A protein surface made of an exposed strand and neighbouring helices poses a double chemical problem. A binder must satisfy backbone hydrogen-bonding groups that would otherwise face water, while fitting its side chains to a mixture of nonpolar, polar and charged residues. Here that surface belongs to a DUF4376 domain-containing protein from Mesorhizobium, and its partner is a 63-residue minibinder.

Target sequence: MMDASAIVAVSFQDGSVGRMQLFGGSADEEIQVQVDQNTETWAAIGLKAVSWHRCELTDFPVDHHDFRNAWTVADGKIVVDLEKAREVTRQRLRAERAPVLAEKDIDAFKAMEAGDTAALAVVSAEKQRLRDITQLPAIEAAKTIADLRAVKLGGQQSPATSTPQLSSRRKETPQCA

Starting binder: MEKIEVTEEIKEKVIEFLKKNGFNPKEPEIERFGDRIYVELPDGSTFIFNLVKDEISNVFFPY

Here is the predicted structure of the unmutated complex.
């Protein structure tokens, strides 16, 4: 029976929003004390709370946690800021391309050792496409989170039966630097 | 930065809280620094707990 005494959305200076559940009382003054307890923690990751408002768990976009860093408040509702979601997508693609570019560097070296200029040209074109991946028109054309989730690194992988394992460390994203 | 050993009592409180809030706390990474506890789950979910006298005062969900 440990229900929160209050649930609040905290708005930060960069327009982002976080969720807090509070157990130390529900008066405005008690909420403010508990919000203030996080000041140093937020400052360490570049965030400063500018306001808060009472809400319910259902006010948060529960199916869009991978775009949490794009959450914002508009007209009293927590919504996804699409431009911030584009930047989240660009950062995802940059992270995904890094191991693929490393693999292509190896392929280029092998083609050069073999004197295979046709193979080298293919690898070079693929590397250039990957370097330009964050410029895909689909990122700017996206109207929804689903559109942004659909933006893929592309078919750079070998036609083998499996894709490379994607094991990525999570970036800290309380701000989208 | 003073890392403090997380007692079994506090681990149980944190795990119980996460379960009641609809999370699946399998193999959580829990670190405590003073009255602040950082919890990371294998799916990347990250939580910040603030304690007052070893009781949960508030929880921030930065994801």

All structures and effects on binding described here are computed predictions, not laboratory measurements.

At the start, binder S57, V59 and F61 pair through their backbones with target F23, Q21 and R19, laying the binder's fourth strand and following loop along a target strand. Each variant is built on the working design, the best so far, and compared with it.

## Variant 1: S57R and Y63R

Binder S57 makes only its backbone pairing with target F23, while the terminal Y63 grazes target R68. Changing both to arginine is predicted to be beneficial, and this becomes the working design.

R57 keeps the pairing, forms a salt bridge with target E30 and lies against Q34. R63 hydrogen-bonds to target S16, rests on L47 and makes a backbone hydrogen bond with R68. Arginine's reach and polar tip probably help, although neither change is tested alone.

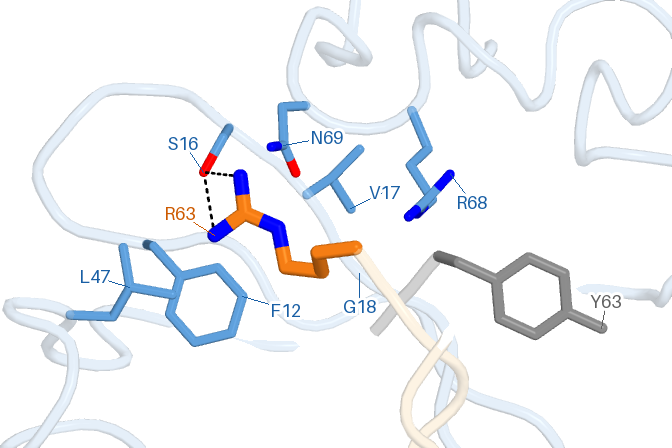
Y63R, with the old side chain gray, the new one orange and target residues, including S16, L47 and R68, blue. The close-ups each come from a single predicted structure, whose polar contacts are dashed; some don't hold up in repeat predictions, and the text doesn't count them.

## Variant 2: I56V and F60H

On the fourth strand, binder I56 touches target F23, and F60 nestles among target F12, G18, R19 and W42. The variant ranks far worse and is dropped.

No reliable bound arrangement emerges. Polar histidine may suit this largely nonpolar pocket poorly, and the shorter valine may also cost contact.

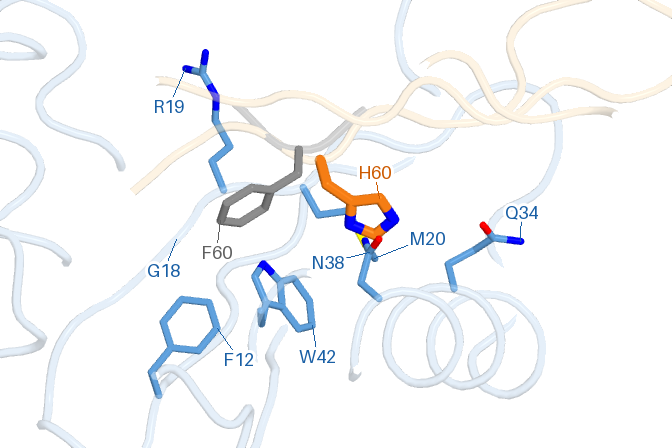
F60H among target F12, G18, M20 and W42.

## Variant 3: K20M and F61Y

Binder K20, in the first helix, brushes target M1 and M2; the loop residue F61 lies against target R19 and Q21. Predicted binding is reduced, so neither change is kept.

The new methionine contacts target M1, and the tyrosine adds a hydrogen bond to target Q21, but binder P62 loses its backbone bond to target R68. That loss may outweigh the gains.

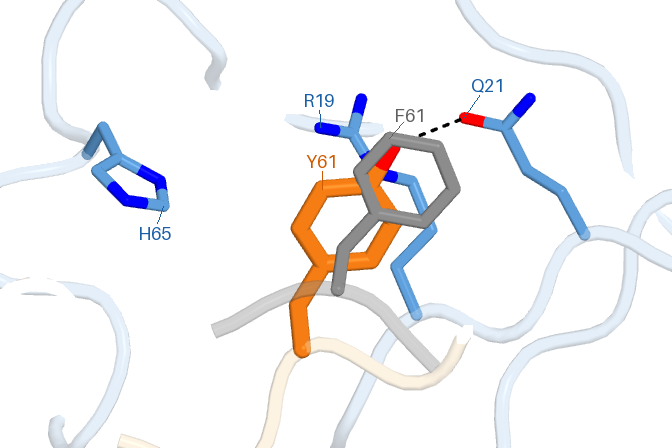
F61Y beside target R19, Q21 and H65.

## Variant 4: F17Y

Binder F17 reaches from the first helix to target F23. Adding a hydroxyl gives a much poorer predicted binder, and phenylalanine stays.

The variant cannot be placed on the target with confidence. One plausible reason is that the hydroxyl must shed water without finding a good hydrogen-bond partner.

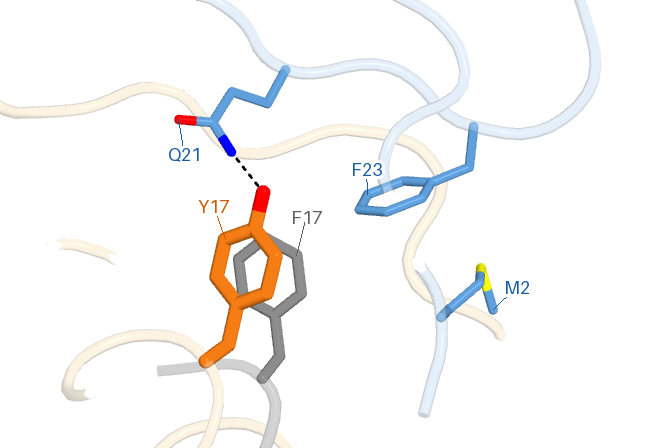
F17Y near target M2, Q21 and F23.

## Variant 5: R57Y and F61R

Besides pairing through their backbones, binder R57 engages target E30 and Q34, and F61 covers target R19 and Q21. The modelled interface deteriorates sharply, and both changes are discarded.

With no trustworthy complex, new contacts are unknown. Tyrosine cannot replace the salt bridge, and arginine at 61 would bring positive charge near target R19; either could be responsible.

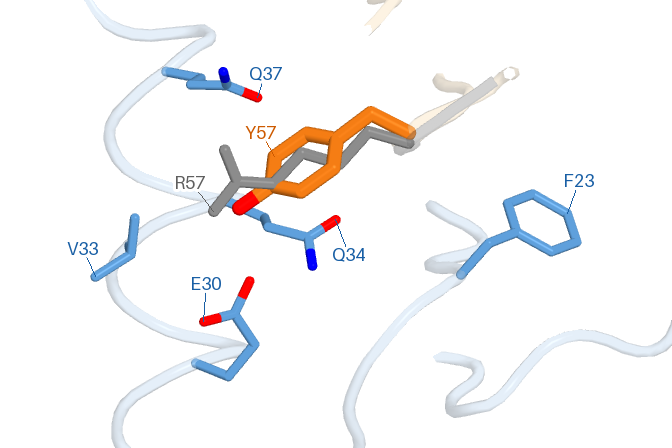
R57Y, with the variant superimposed on the earlier design's pose, near target F23, E30 and Q34.

## Variant 6: E31Q and I56L

Binder E31, on the first strand, has no lasting target contact, whereas I56 leans on target F23. This pair ranks worse and is set aside.

Leucine still reaches target F23, but the binder shifts. Contacts form elsewhere, while binder N58 leaves target M20 and binder F61 leaves target Q21. Leucine's different branching may cause the movement, though an effect of E31Q cannot be excluded.

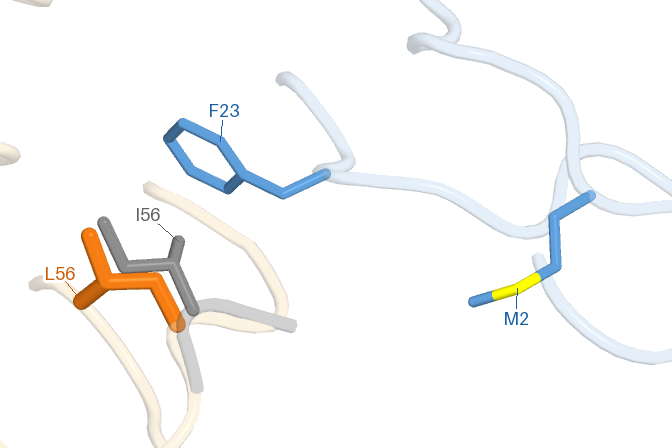
I56L beside target M2 and F23.

## Variant 7: F61K

Lysine replaces the binder ring that lies over target R19 and Q21. The change is predicted to be deleterious and is not retained.

K61 preserves the backbone pairing and touches target H65, but gives up the ring's contacts and approaches positively charged target R68. Lost packing and charge repulsion are both likely costs.

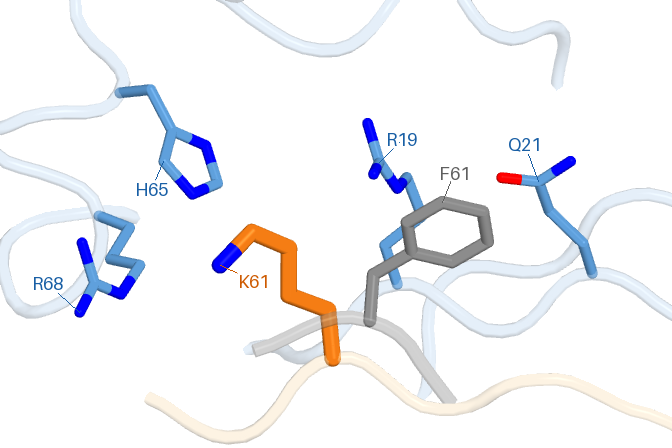
F61K with target R19, Q21, H65 and R68.

## Variant 8: S45D

Binder S45, on the third strand, only just reaches target R68. With aspartate there, predicted binding is improved, and the working design gains D45.

The carboxylate forms a salt bridge with target R68, and binder N50 picks up contact with target Q37. This single change probably succeeds by turning a marginal contact into a complementary charge pair.

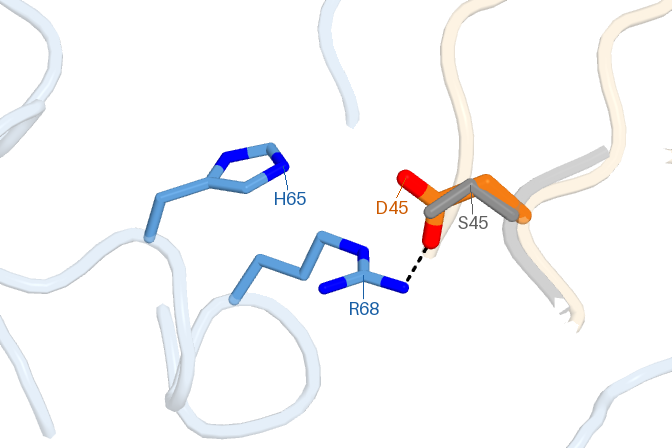
S45D next to target H65 and R68.

## Variant 9: I56M and F60A

Binder I56 now touches target M1 and F23, and F60 fills the pocket of target F12, G18, R19, M20 and W42. Predicted binding is greatly reduced, so the working design stands.

No dependable binding position is found. Alanine presumably leaves the pocket mostly empty, but its effect cannot be separated from that of methionine.

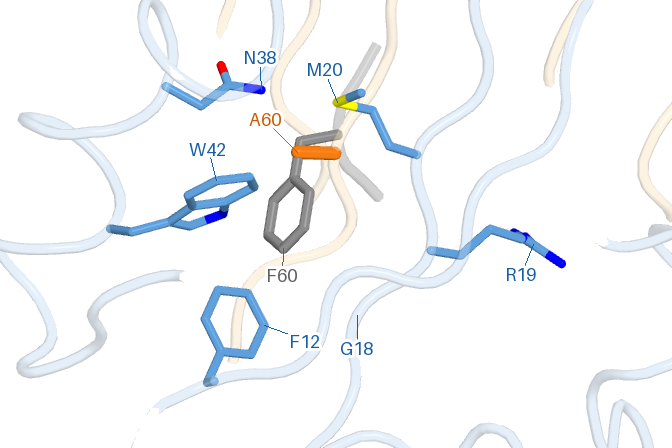
F60A among target F12, M20 and W42.

## Variant 10: K20E and R36D

Binder K20 lightly contacts target M1, and R36, on the second strand, hydrogen-bonds to target T41. Reversing both charges yields a poorer predicted binder, which is dropped.

E20 settles against target M1, but the short D36 scarcely reaches T41, and binder N50 loses its contacts with target Q37 and N38. A looser fit along this target helix may explain the result.

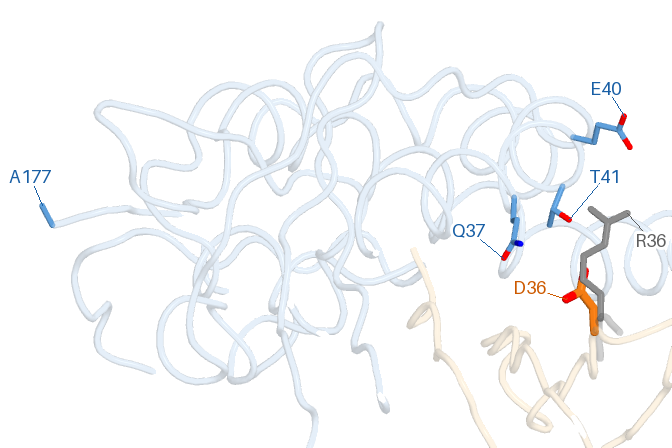
R36D near target Q37, E40 and T41.

## Variant 11: F61K

Binder F61, still against target R19 and Q21, again becomes lysine, now with D45 present. The variant ranks far worse, and F61 remains.

As before, backbone pairing survives, the ring's packing disappears, and lysine sits near target R68. Hydrogen bonds from binder Y38 to target T41 and binder R63 to target S16 are also lost. The aspartate apparently does not compensate.

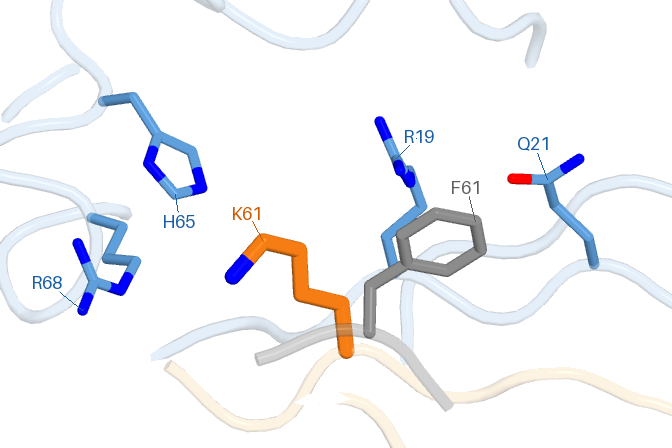
F61K near target R19, Q21, H65 and R68.

## Variant 12: N50H and F60L

Binder N50, on the third strand, touches target Q37 and hydrogen-bonds to N38, while F60 occupies the pocket around target F12, M20 and W42. The modelled interface improves, and both changes enter the working design.

H50 lies against target Q37 and hydrogen-bonds to it. L60 keeps target M20 and W42, trading F12, G18 and R19 for N38 and T41. Binder N58 regains a hydrogen bond to target N38. The pocket seems to accept nonpolar bulk without needing a ring, although the gain belongs to the pair.

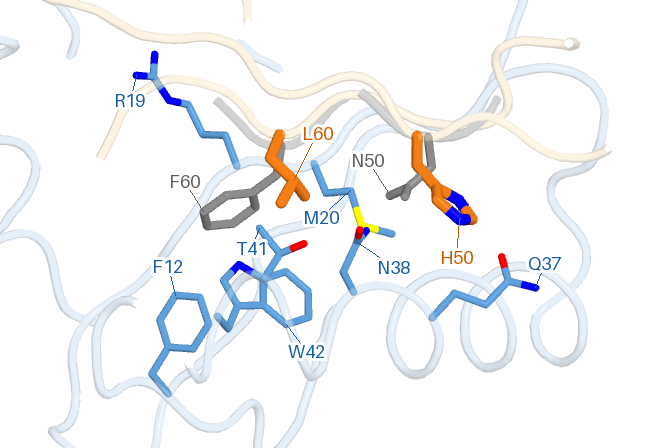
F60L and N50H with target M20, Q37, N38, T41 and W42.

## Variant 13: R36D and F61K

Binder R36 now hydrogen-bonds to target T41 and the Q37 backbone, and F61 rests on target R19 and L57. Together the changes are predicted to be about neutral and are not adopted.

D36 maintains a bond to target T41. K61 is near target R68 but this time stays packed against R19, and binder H50 loses target Q37. The retained packing and new contacts elsewhere, including binder N21 to target Q21, may offset lysine's cost.

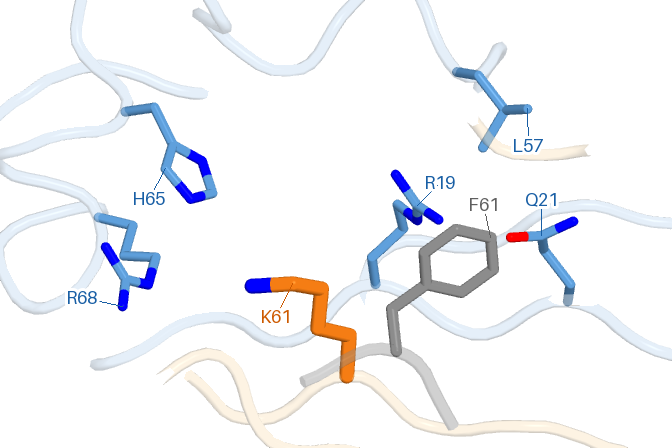
F61K alongside target R19, L57 and R68.

## Variant 14: K20E and T46S

Neither binder K20, in the helix, nor T46, on the third strand, consistently touches the target. The changes are predicted to be strongly deleterious and are rejected.

The replacements likewise make no stable contact, and only the hydrogen bond from binder H50 to target Q37 is lost. The contacts do not explain so large an effect.

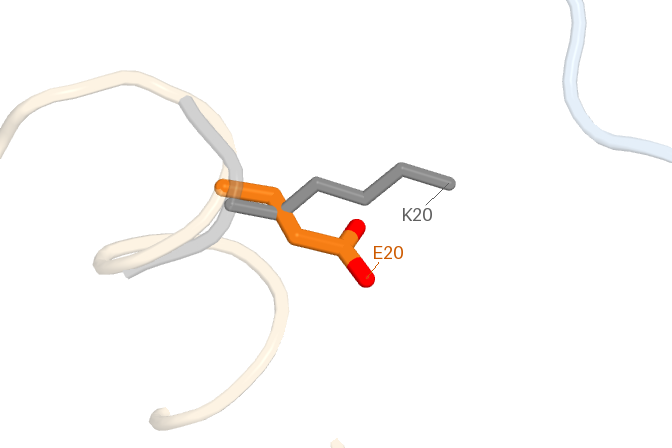
K20E, with the old binder superimposed on the new pose and no target residue close enough to draw.

## Variant 15: M1Q and F61K

The binder's own M1 has no persistent target contact, while F61 lies on target R19 and L57. This is a far poorer predicted binder, so the working design is unchanged.

Q1 remains unengaged, and K61 keeps only its backbone pairing. Binder H50 loses target Q37, and binder V59 no longer packs against target Q21. Earlier results make loss of the ring the likelier cause.

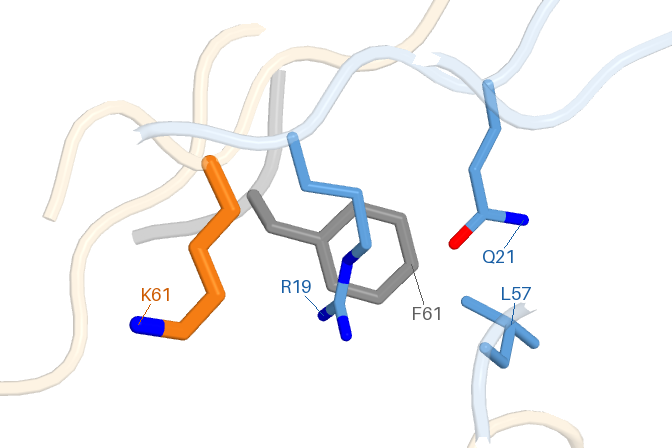
F61K with target R19, Q21 and L57.

## Variant 16: F61M and R63H

Binder F61 contacts target R19 and L57. R63 hydrogen-bonds to target S16, N69 and the V17 backbone and lies along I45 and L47. Predicted binding is much reduced, and neither change is carried forward.

M61 touches target R19 and Q21 but not L57. H63 gains target F12 while losing S16 and I45, and the bond from binder H50 to target Q37 disappears. Histidine's shorter reach, the missing ring at 61, or both may be to blame.

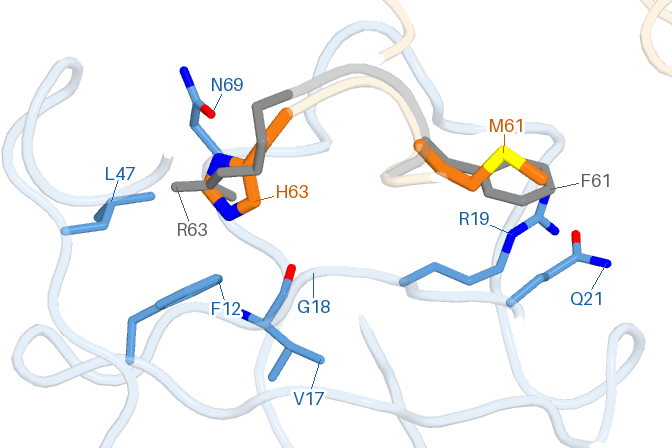
R63H and F61M near target F12, V17, R19, Q21, L47 and N69.

## What the predictions favor

The best design is variant 12, which carries S45D, N50H, S57R, F60L and Y63R and is a far better predicted binder than the start.

Final sequence: MEKIEVTEEIKEKVIEFLKKNGFNPKEPEIERFGDRIYVELPDGDTFIFHLVKDEIRNVLFPR

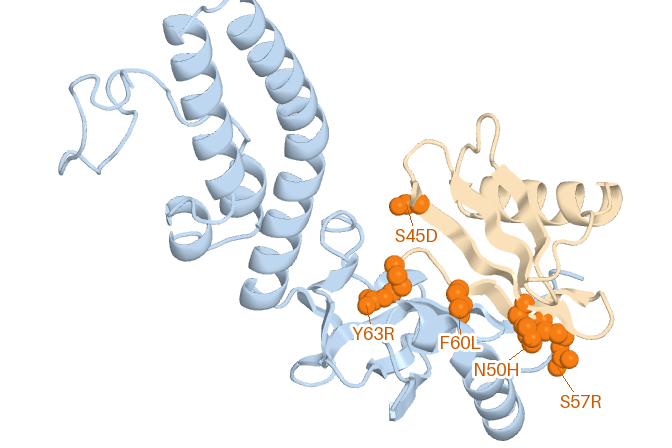
The final complex, with the target pale blue, the binder pale orange and side chains that differ from the start as orange spheres.

The confidently modelled interface rests on backbone pairing between binder positions 57, 59 and 61 and the target strand. Around it, the predictions favor nonpolar binder side chains: F17 and I56 against target M2 and F23, leucine or phenylalanine at 60 against target M20 and W42, and phenylalanine at 61 over target R19.

At the margins they favor complementary polar groups: binder D45 for target R68, R57 for target E30, and R63 for target S16, V17 and N69. Binder R36, H50 and N58 hydrogen-bond along the target helix from Q34 to T41. Of the retained changes, only S45D is tested alone.

The predictions argue most directly against tyrosine at binder position 17 and, in most settings, lysine at 61. Paired changes also suggest avoiding a tiny or polar residue at 60 and keeping the arginines at 57 and 63.